# Antibody Fv designs against a CBS domain-containing protein

The target was a CBS domain-containing protein from Actinomycetota: MGTLADIVNPDFLTVAPEDTLGEVAERMTQKNVGAVVVKDFGRLIGILTERDMLRAMAARVHTSDARVRQFMTADPITAGADTDLEQAAQIMLDNGFRHLPVVDGATVLGVVSLRRVLGGRRRKPANEPVSEMAPGSAPAPEAA

Starting heavy chain (HC) and light chain (LC), each numbered sequentially: VH: QVQLQESGPGLVKPSETLSLTCTVSGFSISGKVWHWVRQAPGKGLEWLGVINTKRPPLYNTPFTSRLTISVDTSKNQFSLKLSSVTAADTAVYYCARSGGNELDHWGQGTLVTVSS VL: EIVLTQSPDFQSVTPKEKVTITCRASQSVSKYLHWYQQKPDQSPKLLIKHASTLESGIPSRFSGSGSGTDFTLTINSLEAEDAATYYCQQGYDSPLTFGQGTKLEIK

Folding the sequences together gives this model.
């Protein structure tokens, strides 16, 4: 697999810090992503995940009022596009997070999930059968 | 009610520094995001830069060597200094607040003329 | 830098007519496209944020649509006070940029 550049999806979701959690949750659901990049005038300032959404639910916030900046991880750890996949996995495992922003200098290239880094597959649409695989090869549920 | 008011000299000589202050009333300047925008006579809007109290300012590329935006929280003001001005810097200068990345409050604007 | 190109530059319109102004971005700005009205000798006024959300206090005859690169401001049944210059603005990336403006006049 090589490096993060080989697996990052450039069609990632970017949101603003003053967006509401409700709007962002809707967009995450529509795009079927577990994390979003938070940018402030082009500057990467945070990452917001499904875990952060769960934390907001636990805090009983009104999702039409609560803002991304209140629940995002500010100034997240990032990795360069040339980072090899084993190194990226180690970073994510050592720091206990499932989503890692991938950058090239100041430019955000996307977000990778731990599942993608470890070579797991995304959940498939219902109408394409999965070939039989060895035990333990099924991917974990996306998000959470 | 949030109000923004630009103040400063309306006439600046070429090669000197244009200096403006935006006084914010009805809201604390801390924790919000503040912009300078200008409009040359008969022309469109040009974004100059943005500041808040938590991050370094961002400047539009042509201005990075000449522009300084700063905040004075004790006076609830933010300011603009543009050095080495020419006639091309003649414009109405607006201060503004963003809610997110839209500019939802604007000052009334102040015309600054660069002329000998 | 993201360039916003508005169309038309100028339009003379009859009251009660529907007016459509377009804004095309040189690259995707997602939903972070906003519309402003500027009357002569006044500051710009925010009309629509995030492509389609009407700002509080703005008449319902104004609406916006679009996502990505192509956006539209619609004035449904133009009124005389709508004579102004209209600007789109993207907030997706620095520098913030504005379209060149669309001037509406009443016939």
């Amino acid at each position: 697999m090589g490096t993060l550049a080989d697996i990052v999806n450039p069609d990632f979701l970017t949101v603003a810090p003053e967006d509401t959690l409700g709007e962002v949750a809707e967009r995450m659901t529509q795009k079927n992503v577990g994390a979003v990049v938070v940018k402030d005038f082009g500057r990467l300032i945070g990452i917001l995940t499904e875990r952060d959404m769960l934390r907001a639910m636990a805090a009983r916030v009104h999702t039409s009022d609560a803002r991304v900046r209140q629940f995002m991880t500010a100034d997240p750890i990032t990795a360069g596009a040339d980072t090899d996949l084993e190194q990226a996995a180690q970073i994510m495992l050592d720091n206990g997070f499932r989503h890692l922003p991938v950058v090239d200098g100041a430019t955000v290239l996307g977000v990778v999930s731990l599942r993608r880094v470890l070579g797991g597959r995304r959940r498939k649409p219902a109408n394409e059968p999965v070939s039989e695989m060895a035990p333990g090869s099924a991917p974990a549920p996306e998000a959470a | 009610q949030v109000q923004l008011q630009e103040s400063g000299p309306g006439l600046v000589k070429p090669s000197e520094t244009l200096s403006l202050t935006c006084t914010v009333s009805g809201f604390s300047i801390s924790g919000k995001v503040w912009h300078w925008v200008r409009q040359a006579p008969g022309k469109g809007l040009e974004w100059l830069g943005v500041i808040n109290t938590k991050r370094p300012p961002l400047y539009n590329t042509p201005f990075t060597s000449r522009l300084t935006i700063s905040v004075d929280t004790s006076k609830n003001q933010f300011s603009l200094k543009l050095s080495s001005v020419t006639a091309a810097d003649t414009a109405v200068y607006y201060c503004a607040r963003s809610g997110g990345n839209e500019l939802d409050h604007w000052g009334q604007g102040t015309l600054v003329t660069v002329s000998s | 830098e993201i360039v916003l190109t508005q169309s038309p530059d100028f339009q003379s319109v009859t009251p009660k007519e529907k007016v459509t102004i377009t804004c095309r971005a040189s690259q995707s700005v997602s939903k972070y496209l906003h519309w402003y009205q500027q009357k002569p000798d006044q500051s710009p006024k925010l009309l629509i944020k995030h492509a389609s959300t009407l700002e509080s206090g703005i008449p319902s005859r104004f609406s916006g649509s679009g996502s990505g690169t192509d956006f539209t401001l619609t004035i449904n049944s133009l009124e005389a006070e709508d004579a102004a210059t209209y600007y789109c603005q993207q907030g997706y990336d620095s520098p913030l940029t504005f379209g060149q403006g669309t001037k509406l006049e009443i016939k």

Every binding outcome and structure here was computed rather than measured.

1. The first design changed R to F at HC position 55 (CDR-H2) and S to N at HC position 98 (CDR-H3), and predicted affinity fell. HC R55 had rested against target R43 and I45 and formed a salt bridge with target D75. Phenylalanine kept the packing and removed a positive charge beside R43, but could not pair with D75. That loss may have outweighed the fuller contact HC N98 made with target F41. The starting Fv remained the parent sequence.

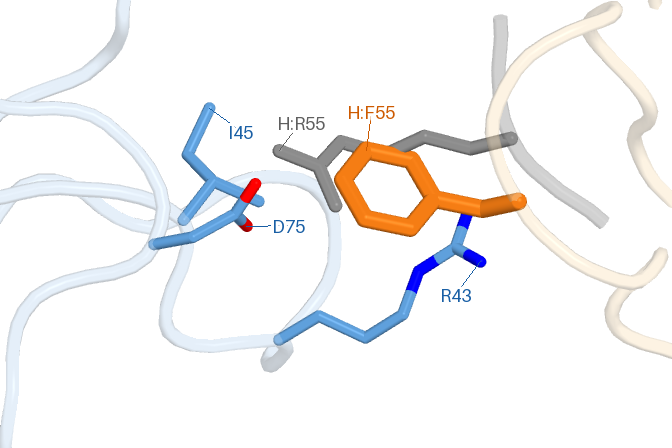
R to F at HC position 55, with the old side chain gray, the new one orange, and target R43, I45 and D75 blue. Each close-up shows one of several predicted models, with close polar atoms joined by dashes; the discussion ignores those that don't recur across predictions.

2. With L to E at HC position 58 (CDR-H2) and G to K at HC position 99 (CDR-H3), computed binding went down sharply. HC L58 had lain against target F41 and R43, while HC G99 had grazed target E18. The variant could not be placed reliably, so its contacts were unknown. A charge beside the F41 ring was one possible cost. Neither mutation was kept.

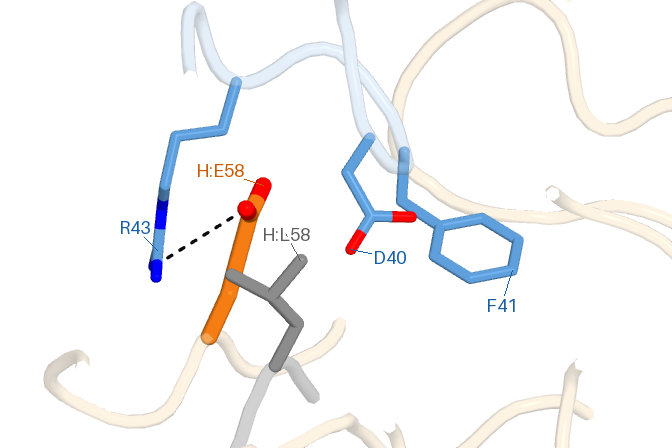
L to E at HC position 58, with target D40, F41 and R43.

3. Changing P to A at HC position 57 (CDR-H2) and S to D at LC position 30 (CDR-L1) improved predicted binding. The hydrogen bond from LC S30 to target R27 became a salt bridge, although LC Y32 lost its own hydrogen bond to that arginine. HC P57 had only brushed target R43, and alanine made no lasting contact. The new charge pair was the likelier contributor, though it was not tested alone. Both mutations entered the parent sequence.

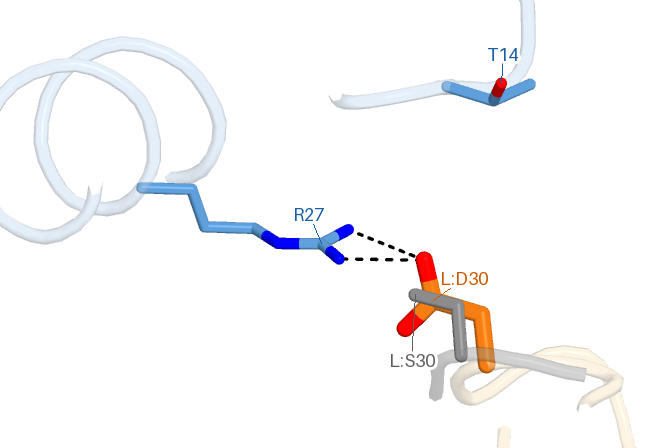
S to D at LC position 30, with target T14 and R27.

4. The next design combined S to D at HC position 98 with Y to L at LC position 92 (CDR-L3), and predicted affinity decreased greatly. HC S98 had been in marginal contact with target F41, and LC Y92 had leaned on target T14. No dependable complex emerged. A carboxylate near F41 or the loss of the tyrosine ring could have been responsible, and both mutations were dropped.

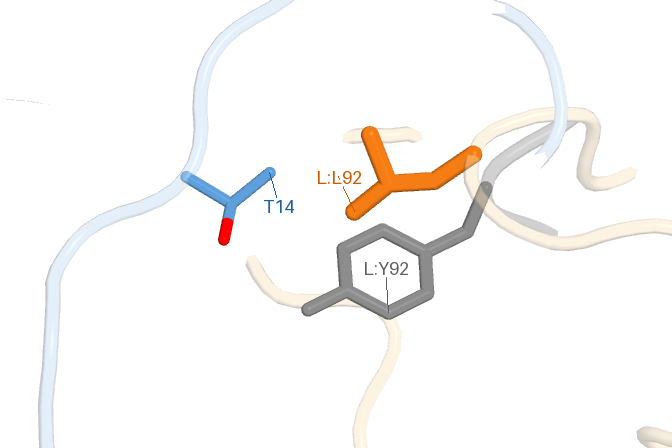
Y to L at LC position 92, with target T14.

5. After G to F at HC position 100 (CDR-H3) and K to Q at LC position 31 (CDR-L1), predicted binding was much reduced. HC G100 had lightly touched target E18 and F41, and LC K31 had formed salt bridges with target D19 and E23. The new binding geometry was uncertain, but a phenyl ring may have crowded the loop, and neutral glutamine could not replace the lysine's charge. The parent sequence stood.

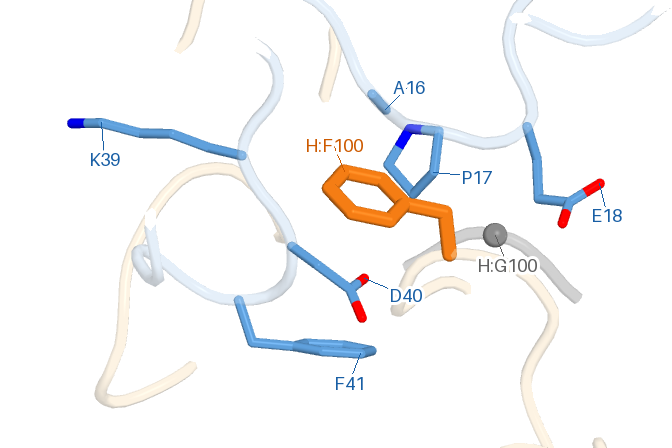
G to F at HC position 100, overlaid on the parent sequence's pose, with target A16, P17, E18, K39, D40 and F41.

6. When R to W at HC position 55 was paired with P to A at HC position 56, computed binding went down. Tryptophan only skimmed target D40, R43 and I45, giving up the arginine's packing and its salt bridge to target D75. Alanine preserved the proline's backbone hydrogen bond to target R43. The contacts thus pointed to position 55, although a more flexible loop might also have mattered. The design was set aside.

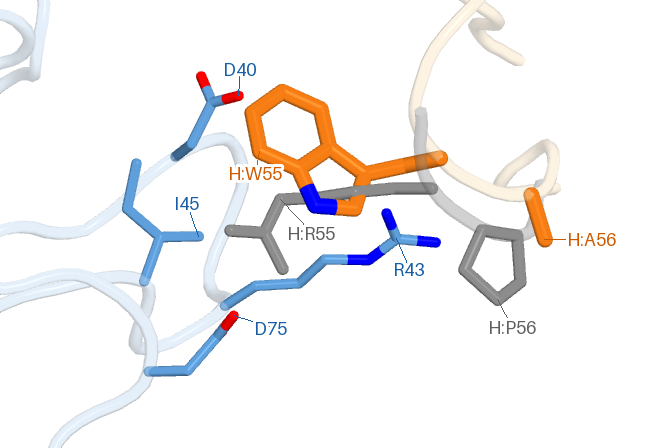
R to W at HC position 55 and P to A at HC position 56, with target D40, R43, I45 and D75.

7. Mutating V to W at HC position 33 (CDR-H1) and S to I at LC position 94 (CDR-L3) made predicted affinity fall steeply. HC V33 had sat against target F41, and LC S94 had just reached target F41 and G42. Both replacements were larger and may have left too little room for the F41 ring, though there was no trustworthy structure to confirm this. Neither was retained.

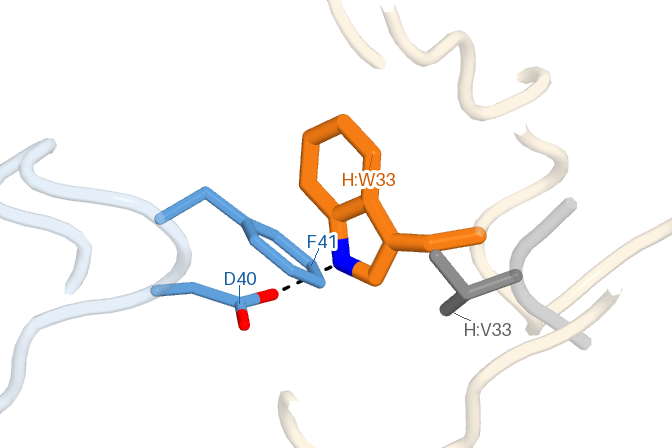
V to W at HC position 33, with target D40 and F41.

8. This design carried L to R at HC position 58 and S to D at LC position 94, and predicted binding was greatly reduced. Its placement on the target was unresolved. HC L58 had been in contact with target R43, which an arginine might repel. Aspartate at LC position 94 would have brought a charge close to the nonpolar ring of target F41. The parent sequence was left as it was.

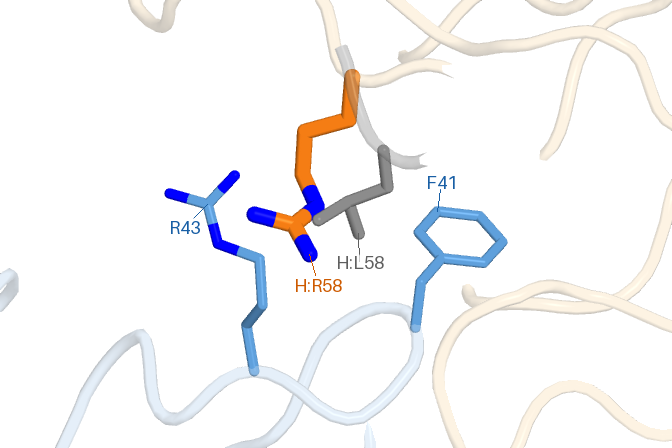
L to R at HC position 58, with target F41 and R43.

9. With P to W at HC position 56 and S to T at HC position 98, computed binding went far down. HC P56 had hydrogen-bonded to target R43 through its backbone, and HC S98 had lain at the fringe of target F41. No reliable contacts were available to explain the result. Tryptophan might have reshaped CDR-H2, or threonine's extra methyl group might have fitted poorly. Both were discarded.

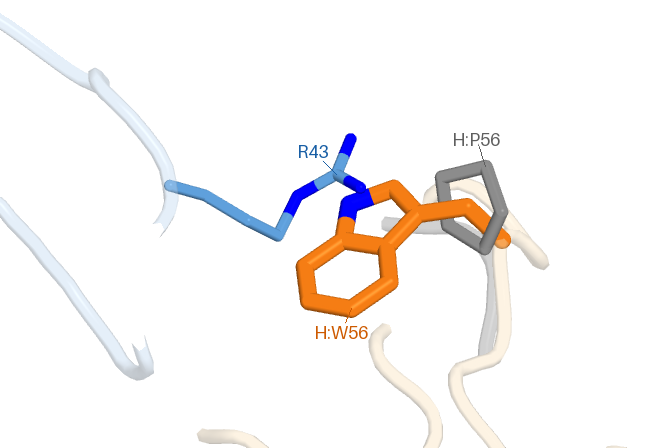
P to W at HC position 56, with target R43.

10. Two CDR-H2 mutations, N to D at HC position 52 and R to Y at HC position 55, increased predicted affinity. Tyrosine still lay against target R43 and I45, removed the like charge beside R43, and replaced the salt bridge to target D75 with a hydrogen bond. Phenylalanine and tryptophan had made no such bond, which suggested that the hydroxyl mattered. HC N52 had lacked a stable contact, and aspartate put a like charge near target D40, so its contacts did not explain the gain. Both mutations joined the parent sequence, their separate effects unknown.

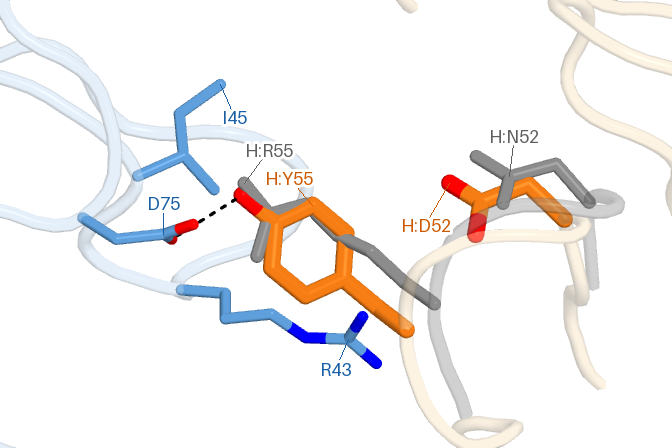
R to Y at HC position 55 and N to D at HC position 52, with target R43, I45 and D75.

11. Following G to R at HC position 99 and K to S at LC position 31, predicted affinity decreased. Serine made no persistent contact where LC K31 had bridged target D19 and E23. HC G99 had grazed target E18, but the arginine ended up near the positive charge of target R67. Lost attraction and added repulsion were both plausible causes, and neither mutation was carried forward.

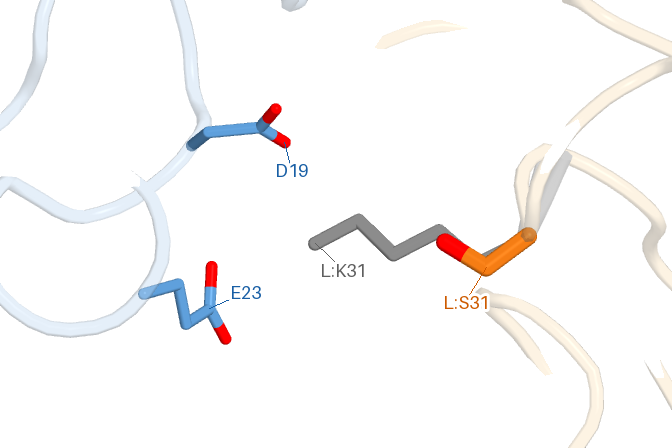
K to S at LC position 31, with target D19 and E23.

12. Changing P to L at HC position 56 and S to D at LC position 94 reduced predicted binding severely. In the parent sequence, the HC P56 backbone bonded to target R43, and LC S94 now sat firmly against target F41. The variant had no credible bound arrangement. As in design 8, aspartate beside F41 may have been costly to strip of water, but the accompanying mutation again prevented a clean attribution. The pair was dropped.

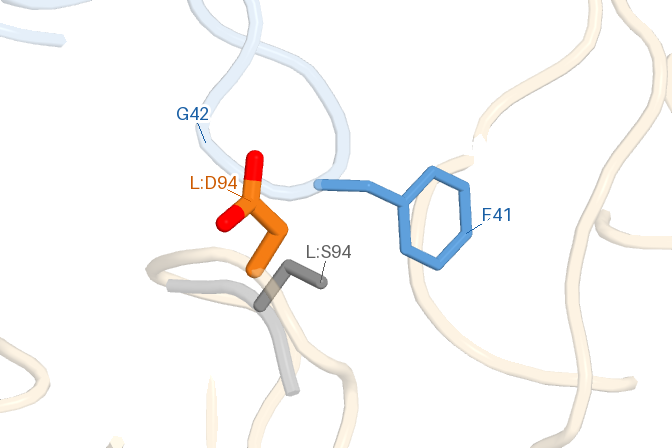
S to D at LC position 94, with target F41 and G42.

13. A design with Y to G at HC position 55 and D to S at LC position 30 sent computed binding sharply down. Glycine removed the side chain that had covered target R43 and I45 and bonded to target D75, while serine removed the charge that had paired with target R27. The complex could not be modelled with confidence, perhaps because both chains lost a foothold at once. The parent sequence was retained.

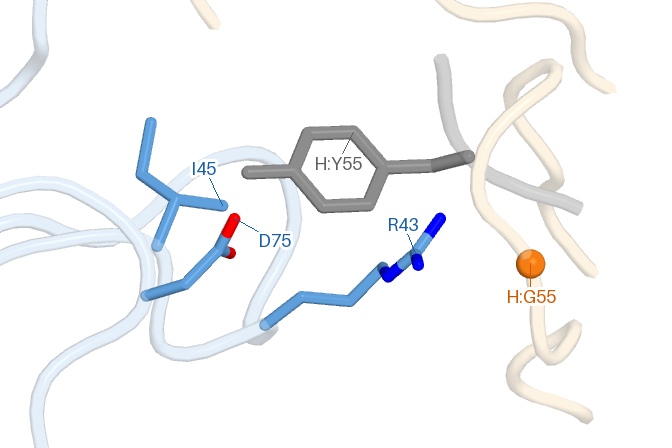
Y to G at HC position 55, with target R43, I45 and D75.

14. With D to S at LC position 30 and K to S at LC position 31, predicted affinity fell. The salt bridges to target R27, D19 and E23 disappeared: LC S30 scarcely reached R27, and LC S31 had no regular partner. LC Y32 regained its hydrogen bond to target R27, apparently too little to compensate. This supported a role for complementary charges in CDR-L1, and the parent sequence kept both.

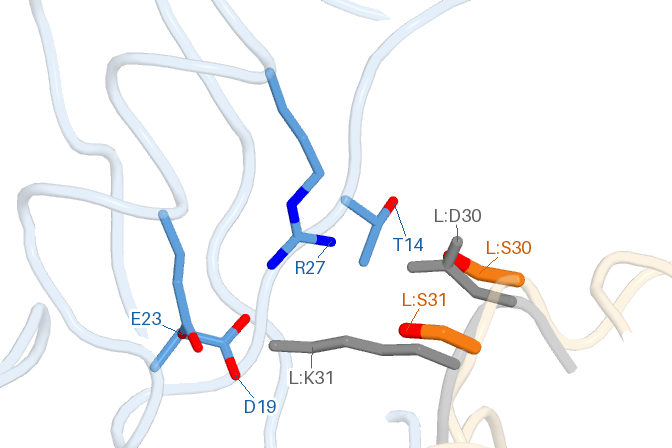
D to S at LC position 30 and K to S at LC position 31, with target T14, D19, E23 and R27.

15. Combining P to L at HC position 56 with L to K at HC position 58 greatly decreased predicted affinity. Both original residues had engaged target R43, proline by a backbone hydrogen bond and leucine by packing. Lysine may have repelled that arginine, and losing proline may have loosened the loop, but the structure was too uncertain to tell. Neither mutation was adopted.

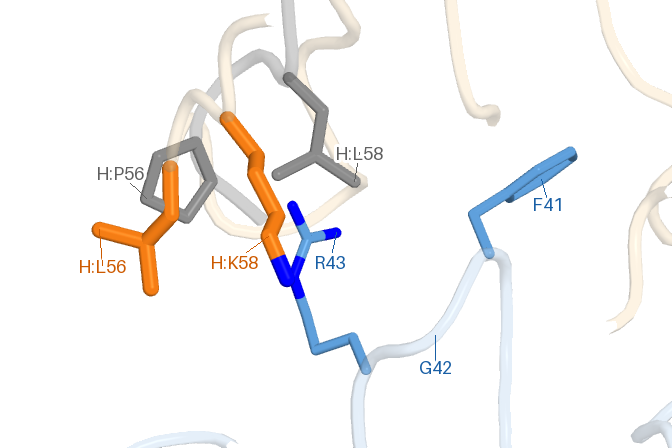
L to K at HC position 58 and P to L at HC position 56, with target F41, G42 and R43.

16. After V to P at HC position 33 and D to Q at LC position 93 (CDR-L3), predicted affinity rose. Proline lay against target F41 as valine had, and glutamine, like aspartate, only brushed target F41 and G42. The new contact appeared next door, where the LC Y92 backbone hydrogen-bonded to the backbone of target G42. Either mutation might have helped the loops settle around this part of the target. Both passed into the parent sequence.

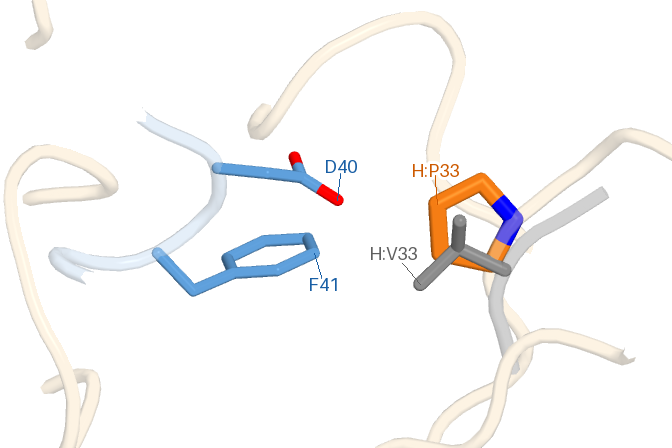
V to P at HC position 33, with target D40 and F41.

17. With P to I at HC position 33 and P to Q at HC position 56, predicted binding was strongly reduced. HC P33 had contacted target F41, and HC P56 had supplied the backbone hydrogen bond to target R43. No convincing complex was obtained. Added bulk beside F41 or a less constrained CDR-H2 could have contributed, and the parent sequence stayed unchanged.

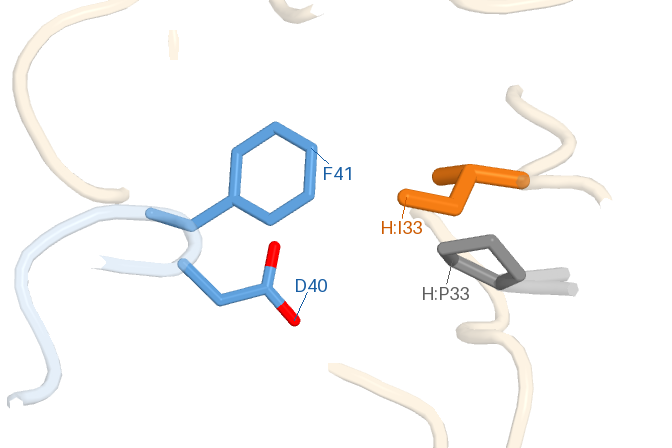
P to I at HC position 33, with target D40 and F41.

Design 16 was the best overall, with a confidently modelled interface and predicted affinity far above that of the starting Fv. It carried the new residues HC P33, D52, Y55 and A57, and LC D30 and Q93.

Its sequence was: VH: QVQLQESGPGLVKPSETLSLTCTVSGFSISGKPWHWVRQAPGKGLEWLGVIDTKYPALYNTPFTSRLTISVDTSKNQFSLKLSSVTAADTAVYYCARSGGNELDHWGQGTLVTVSS VL: EIVLTQSPDFQSVTPKEKVTITCRASQSVDKYLHWYQQKPDQSPKLLIKHASTLESGIPSRFSGSGSGTDFTLTINSLEAEDAATYYCQQGYQSPLTFGQGTKLEIK

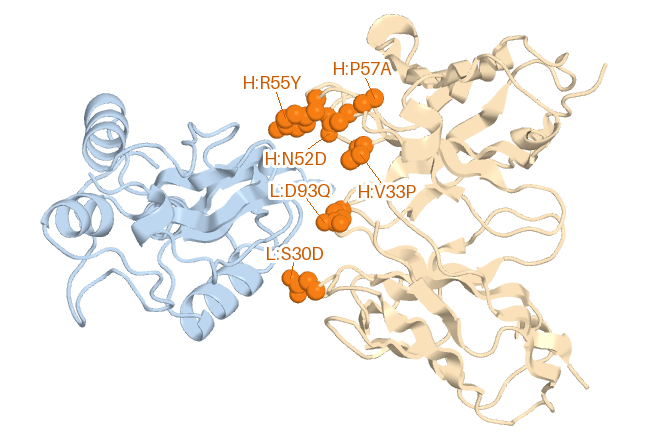
The whole final complex, with the target pale blue, the binder pale orange, and side chains that differ from the start as orange spheres.

The predictions favored a close, uncharged enclosure for target F41, formed in the best design by HC P33, H35, V50, L58 and N101 and LC L96. Compact valine or proline suited HC position 33, and nonpolar leucine suited HC position 58. Backbone hydrogen bonds from LC Y92 to target G42 and from LC S94 to target F41 held the same target loop.

Beside it, they favored tyrosine at HC position 55 against target R43 and I45, and proline at HC position 56 with its backbone bonded to R43. The tyrosine's hydrogen bond to target D75 was not seen in the final complex, so packing was its more consistent role. In CDR-L1, they favored an acid at LC position 30 facing target R27, a base at LC position 31 facing target D19 and E23, and LC Y32 hydrogen-bonding to target D19 and the A16 backbone.

Because mutations came in pairs, the cautions for single positions remained inferences. Predicted binding was best in designs that avoided charge at HC position 58 and LC position 94, larger side chains at HC positions 33 and 98 to 100, replacement of HC P56, and loss of the CDR-L1 salt bridges.